Designing a Minibinder for a Ceratocystis Serine-Rich Protein

A site made of strands and loops poses a mixed chemical problem: a partner must cover hydrophobic side chains while replacing the hydrogen bonds that nearby polar groups make with water. The extracellular serine-rich protein from Ceratocystis presents such a surface, approached here by a 77-residue helical minibinder. All structures and binding outcomes below are computed predictions, not measurements.

The target sequence, possibly one domain of the protein: MQFALTTLLAATAVLAAPSKTTGNSPSLVRREASTHTVVVSDEKFLPRRTEAEIGDSVLFVFLKGKHAVLESTYNSPCAYLEGGFSSGTLDIKNPAEAESFYIEIMDNEPIWFYNGAEKRCHEKGIVGAINSPESSEKSVGKLEKAAKQKSITQSINFSVGVTWV

The starting binder: MSEEKKEILKRMVREAMKAGGARDLGGAIAMVLMAPELPPERREEYERFIDSATDEEYEEAEEIAREERRKAKEANQ

Here is the predicted structure of the unmutated complex.
Amino acid sequence: MQFALTTLLAATAVLAAPSKTTGNSPSLVRREASTHTVVVSDEKFLPRRTEAEIGDSVLFVFLKGKHAVLESTYNSPCAYLEGGFSSGTLDIKNPAEAESFYIEIMDNEPIWFYNGAEKRCHEKGIVGAINSPESSEKSVGKLEKAAKQKSITQSINFSVGVTWV
Amino acid sequence: MSEEKKEILKRMVREAMKAGGARDLGGAIAMVLMAPELPPERREEYERFIDSATDEEYEEAEEIAREERRKAKEANQ
């Protein structure tokens, strides 16, 4: 059992070499959760694809403009998944004072999302994914192409999830 | 990615680390672009970097940014 960094061992390890195994870092040890930041601009999510483990958070930080981060299914981009997360529609005047929005990752299933403000999804293909498969069968690139075939970007004005001040 | 883009990226990361630090590239970008004192021409330069970045360039940028964050932490100790 692993532990990638451990190699391995021990009372003190020099930082230039991996620690020797202390013998104690099995998969049973709770790891520290990470926060993954996604920047929301007029043109894209950056990154479009995030890999996150259960217990991690994904934090969306909004640049100036009207934006919304809304969950969809893979098969229905630009359409809000009922009961999914929503930042609501935000009109960001000064990003330095704007709230951010985050979600916590509760399982390993792929999550698909889009910018639900204005016409950003269906005209610009502004979509993203968390934990999408590495295969070519379902990808953020295919989600983008499908989004650009839609005729509407569904917007939602209520929030489901956590805003961060 | 071009050497010009790499230098822009390294500057963004160094600025973010001086301003309080960030844990990932998206955090560094957000911190820099949200600074109230950022000159307009520098904001435009950074926004062009963001808007032009491909998925492959972003992956390369994250690797470069990790090394820049490490260097900045060592220099600030």

Initially, the binder's loop residue Asp24 hydrogen-bonds to the backbone and side chain of target Thr37. From helix 2, Ile29, Ala30, Leu33 and Met34 cover the target's Val39, Val61, Leu63, Pro95 and Ala96. Ile50 and Asp51 in helix 3, with Ala53 in the following loop, make backbone hydrogen bonds to target Lys44. In helix 4, Asp55 forms a salt bridge with target Arg48, and Tyr58 lies against target Leu46 and Pro47. Each trial alters the parent sequence, meaning the best design so far.

Trial 1 tries isoleucine in place of Leu33, glutamate in place of Asp51 and arginine in place of Tyr58; predicted binding drops sharply. The original residues touch the target's Leu63, Glu43, Lys44, Leu46 and Pro47, but the variant has no reliable placement. Exchanging an aromatic ring for a charge beside nonpolar residues may contribute.

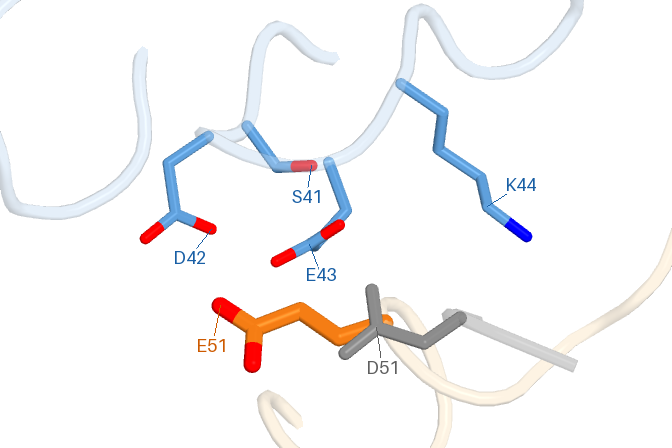
Glutamate (orange) in place of Asp51 (gray), with target Ser41, Asp42, Glu43 and Lys44 (blue). The close-ups each come from a single predicted structure, whose polar contacts are dashed; the discussion ignores those that don't recur across predictions.

In trial 2, leucine in place of Asp24, phenylalanine in place of Ile50 and proline in place of Asp51 appear to compromise modelled binding severely. No dependable pose emerges. Leucine cannot reproduce aspartate's hydrogen bonds to target Thr37, and proline may distort the backbone that meets target Lys44.

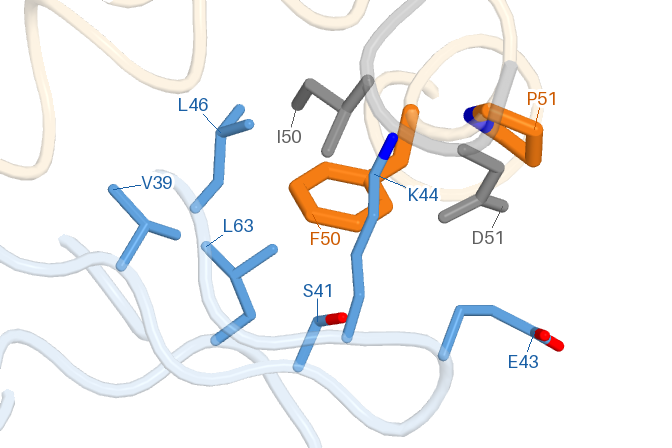
Phenylalanine in place of Ile50 and proline in place of Asp51, near target Glu43, Lys44, Leu46 and Leu63.

With proline in place of Asp24 and methionine in place of Ile50, in trial 3, predicted affinity falls steeply. Both positions originally supply hydrogen bonds, to target Thr37 and Lys44 respectively. The new geometry is uncertain, though proline lacks the carboxylate that serves Thr37.

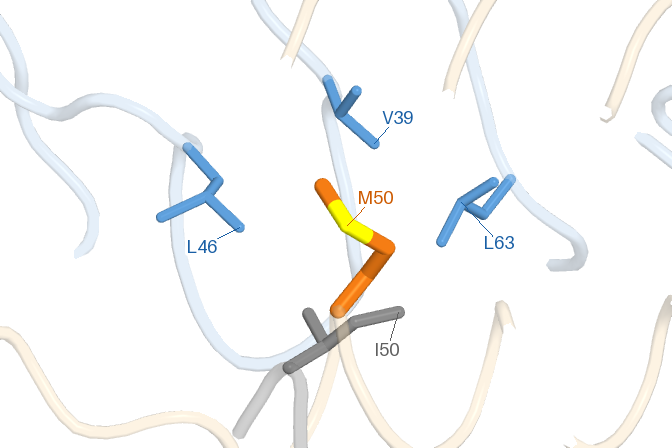
Methionine in place of Ile50, near target Val39, Leu46 and Leu63.

The trial 4 variant, with leucine in place of Asp24 and glutamine in place of Asp55, is expected to bind far less tightly than the parent sequence. It cannot be placed with confidence, plausibly because it gives up the acidic partners of both target Thr37 and Arg48.

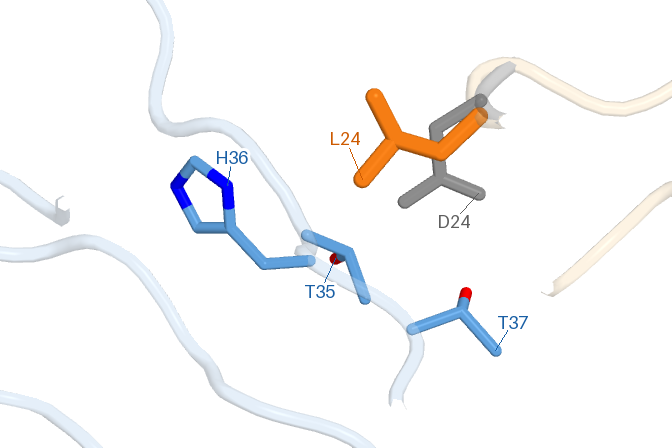
Leucine in place of Asp24, overlaid on the parent's pose beside target Thr35, His36 and Thr37.

In trial 5, the computed effect of asparagine in place of Asp24, glycine in place of Ala30 and alanine in place of Asp51 is strongly negative. The pose is unresolved. Asparagine may bond less well to target Thr37, while glycine removes the methyl group facing target Val61 and may loosen helix 2.

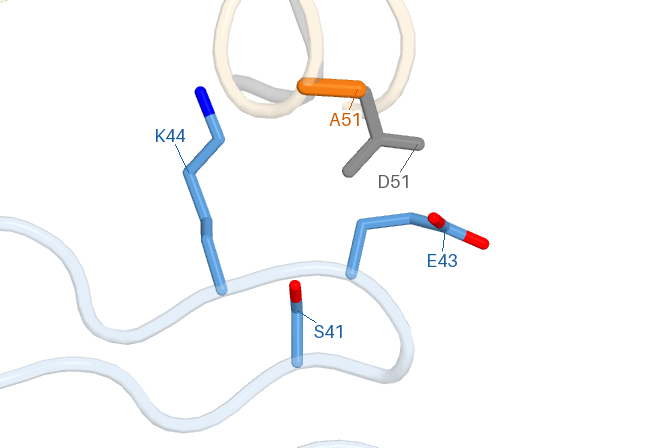
Alanine in place of Asp51, overlaid on the parent's pose beside target Ser41, Glu43 and Lys44.

When trial 6 puts glutamate in place of Gly21 and leucine in place of Ala53, predicted affinity rises. Both lie in loops. Position 21 has no persistent target contact before or after, and position 53 keeps its backbone bond to target Lys44, so the contacts leave the gain unexplained. Both changes enter the parent sequence.

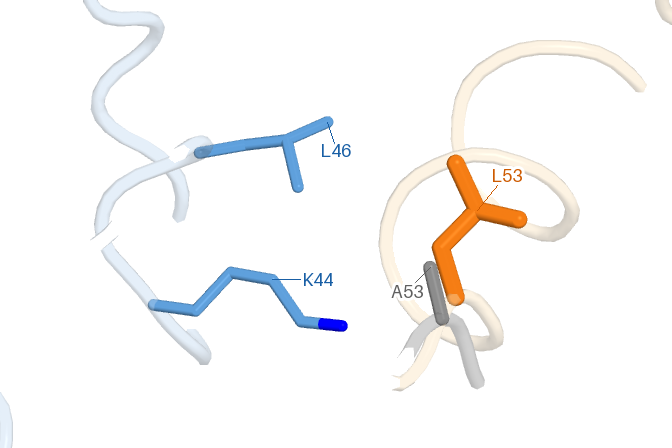
Leucine in place of Ala53, near target Lys44 and Leu46.

Trial 7 tries serine in place of Gly26, phenylalanine in place of Ala30 and tyrosine in place of Pro36; modelled binding drops heavily. Where glycine in helix 2 only grazes the target, Ser26 bonds to the backbone of target Thr37. Phe30 extends from target Val61 to Thr37 and Leu59, while the loop's Tyr36 finds no lasting partner. The binder shifts and Asp24 loses both hydrogen bonds, suggesting that the added bulk displaces it.

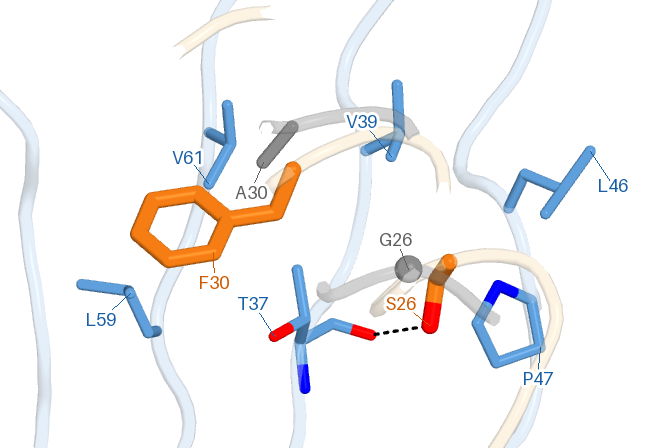
Serine in place of Gly26 and phenylalanine in place of Ala30, near target Thr37, Leu46, Leu59 and Val61.

In trial 8, methionine in place of Leu33 and alanine in place of Met34 appear to boost predicted binding. These helix 2 positions retain their current target partners, Leu63 and Ala96 respectively. A flexible side chain beside a small one may fit this hydrophobic patch better, although neither change is tested alone. Both are carried forward.

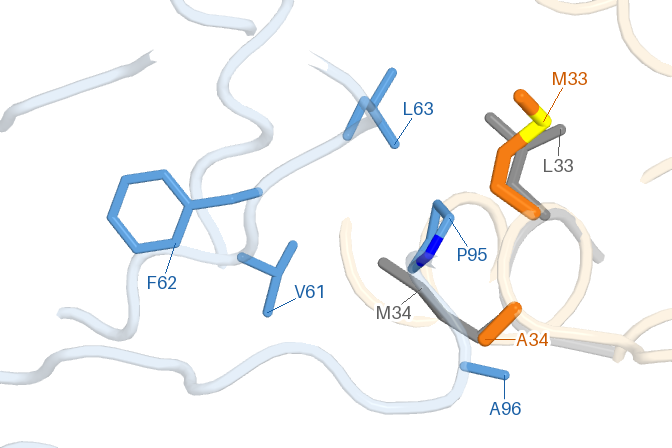
Methionine in place of Leu33 and alanine in place of Met34, near target Val61, Leu63, Pro95 and Ala96.

With histidine in place of Asp24, leucine in place of Arg43 and glutamine in place of Ser52, in trial 9, computed affinity falls sharply. The two helix 3 positions remain peripheral. In a shifted pose, His24 rests on target Thr35 and Thr37 without aspartate's hydrogen bonds, and new contacts between Asp55 and target Arg48 apparently fail to compensate.

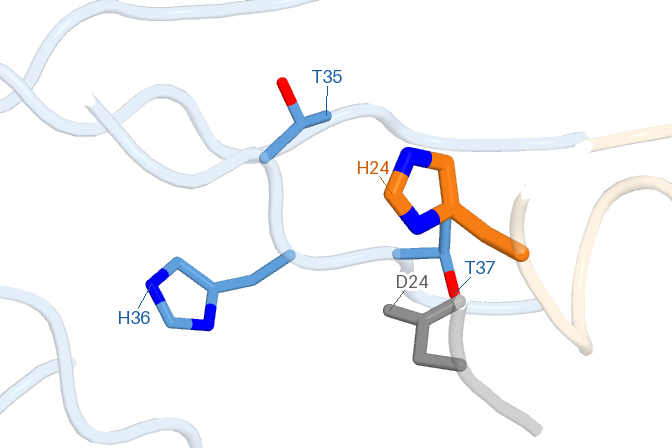
Histidine in place of Asp24, near target Thr35, His36 and Thr37.

The trial 10 variant, with valine in place of Ala30 and tyrosine in place of Ile50, is expected to bind about as well as the parent sequence, which is retained. Val30 reaches target Val39 as well as Val61, and Tyr50 covers target Leu46 and Leu63, which Ile50 by now only brushes. However, the binder moves, losing Asp24's bond to the target Thr37 backbone and packing by its own Ile29 and Leu53. Gains and losses may cancel.

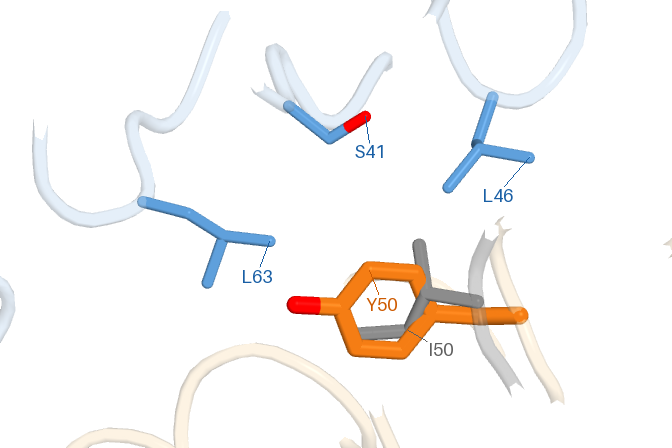
Tyrosine in place of Ile50, near target Ser41, Leu46 and Leu63.

In trial 11, the predicted effect of glutamate in place of Ala34 and tyrosine in place of Asp55 is strongly negative. Position 34 moves from target Ala96 to Pro95, bringing charge to a nonpolar surface. Tyr55 lies against target Lys44 and Arg48 but forfeits the salt bridge, and the shifted pose separates Leu53 from target Leu46. Either change could be responsible.

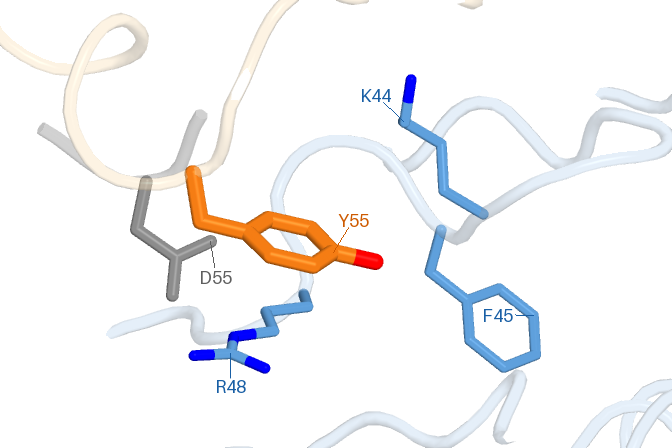
Tyrosine in place of Asp55, near target Lys44, Phe45 and Arg48.

When trial 12 puts asparagine in place of Arg23 and alanine in place of Asp51, modelled affinity holds, and the parent sequence stays. Loop position 23 loses contact with target Thr35. Ala51 drops the bond that Asp51 now makes to target Ser41, but keeps its contacts with target Glu43 and Lys44, suggesting that this carboxylate is dispensable.

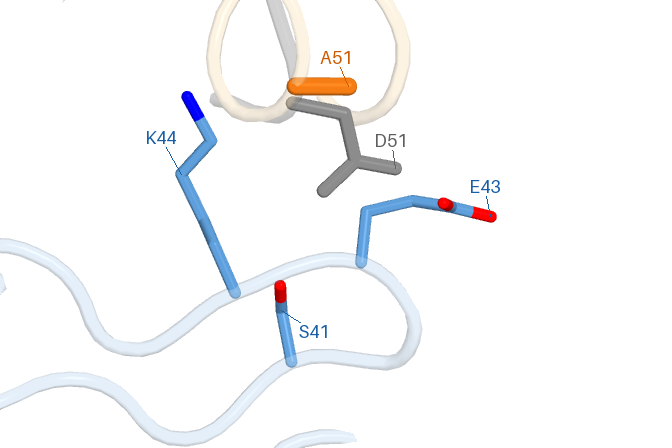
Alanine in place of Asp51, near target Ser41, Glu43 and Lys44.

Trial 13 tries glutamine in place of both Asp51 and Leu53; predicted binding holds steady, and neither change is kept. The bond to target Ser41 again disappears, while packing against target Glu43 and Leu46 survives. Both positions bond to target Lys44 through backbone, which may explain the tolerance.

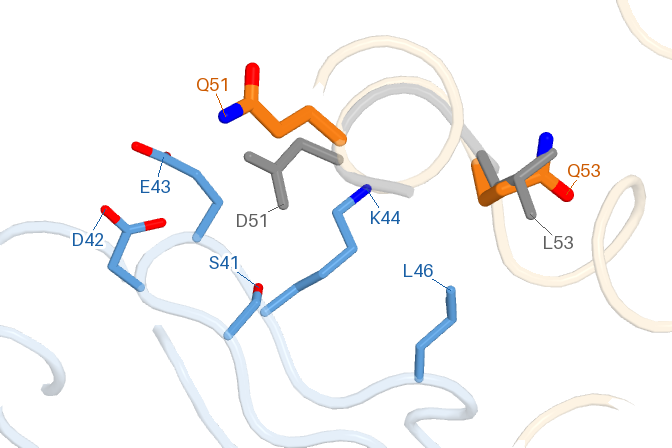
Glutamine in place of Asp51 and Leu53, near target Ser41, Glu43, Lys44 and Leu46.

In trial 14, proline in place of Gly27 and glutamate in place of Asp51 appear to weaken computed binding greatly. Glu51 keeps the same contacts as alanine and glutamine. Pro27, in helix 2, presses on target Thr37, which glycine scarcely reaches. The binder shifts and Asp24 loses both hydrogen bonds, a likely source of the damage.

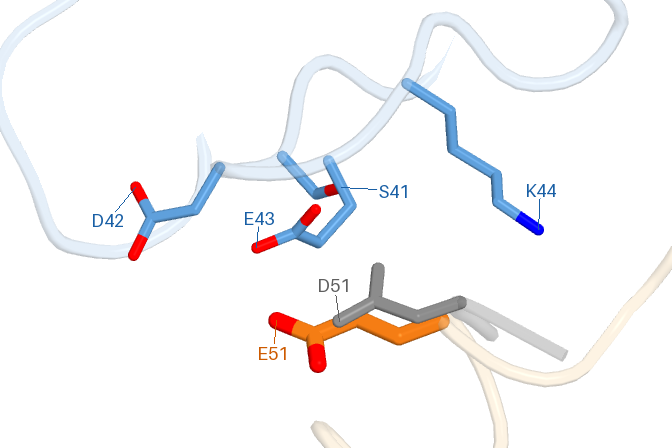
Glutamate in place of Asp51, near target Ser41, Asp42, Glu43 and Lys44.

With asparagine in place of Asp24, glycine in place of Ala30 and proline in place of Ala34, in trial 15, predicted affinity falls steeply. Contacts with target Thr37, Val61 and Ala96 give way to an uncertain placement. Glycine and proline both tend to destabilize helices and may disrupt helix 2.

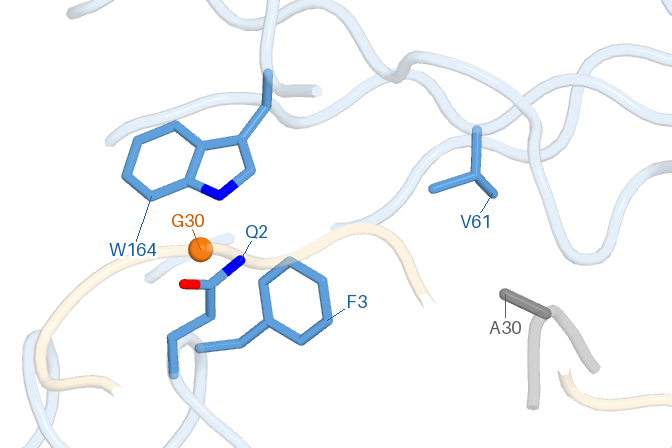
Glycine in place of Ala30, overlaid on the parent's pose with target Phe3, Val61 and Trp164.

The trial 16 variant, with glutamine in place of Arg23, alanine in place of Gly26 and leucine in place of Ile50, is expected to bind more tightly than the parent sequence. Gln23 adds a hydrogen bond to the backbone of target Thr35, and Ala26 settles against target Thr37. Leu50 turns glancing contacts into a backbone bond to target Lys44 and packing against Leu46. The pose shifts, parting Asp51 from target Ser41 and Leu53 from target Leu46, but the gains seem jointly to outweigh this. All three changes are kept.

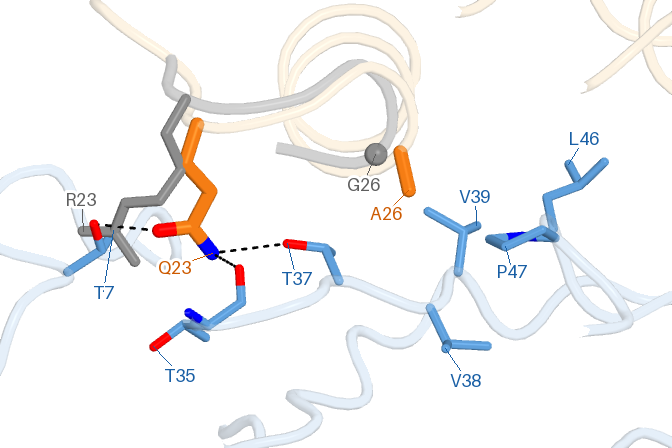
Glutamine in place of Arg23 and alanine in place of Gly26, near target Thr35, Thr37, Val39 and Leu46.

The trial 16 variant is the best design overall, predicted to bind far better than the start, with a confidently modelled interface: MSEEKKEILKRMVREAMKAGEAQDLAGAIAMVMAAPELPPERREEYERFLDSLTDEEYEEAEEIAREERRKAKEANQ

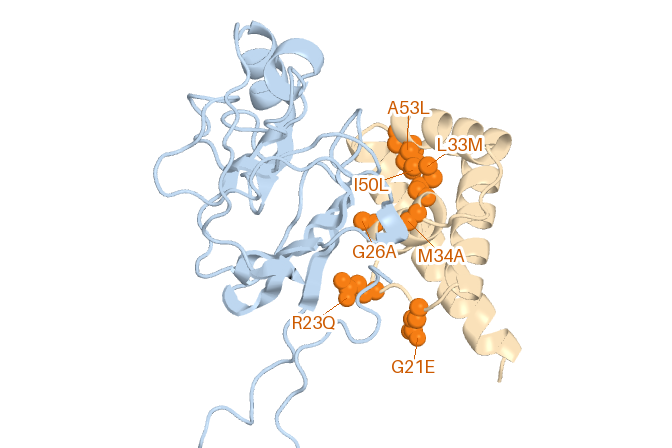
The final complex, with the target pale blue, the binder pale orange and side chains that differ from the start as orange spheres.

The predictions favor a compact hydrophobic face held by polar anchors. The clearest anchor is the binder's Asp24, bonded to target Thr37. Although it is never changed alone, every variant that replaces it or breaks both its bonds fares far worse. Nearby, the favored design offers glutamine at 23 to the backbone of target Thr35. Elsewhere it keeps acidic Asp55 against target Arg48 and aromatic Tyr58 over target Leu46 and Pro47.

On helix 2, the predictions favor small side chains at 26, 30 and 34, with larger hydrophobic ones at 29 and 33 covering target Val39 and Leu63. Binder positions 50, 51 and 53 hold target Lys44 through backbone bonds, with leucine at 50 and some latitude at the other two. The changes to avoid appear to be new glycines or prolines in the contacting helices, charge against nonpolar patches, and bulk that pushes Asp24 away from its partner.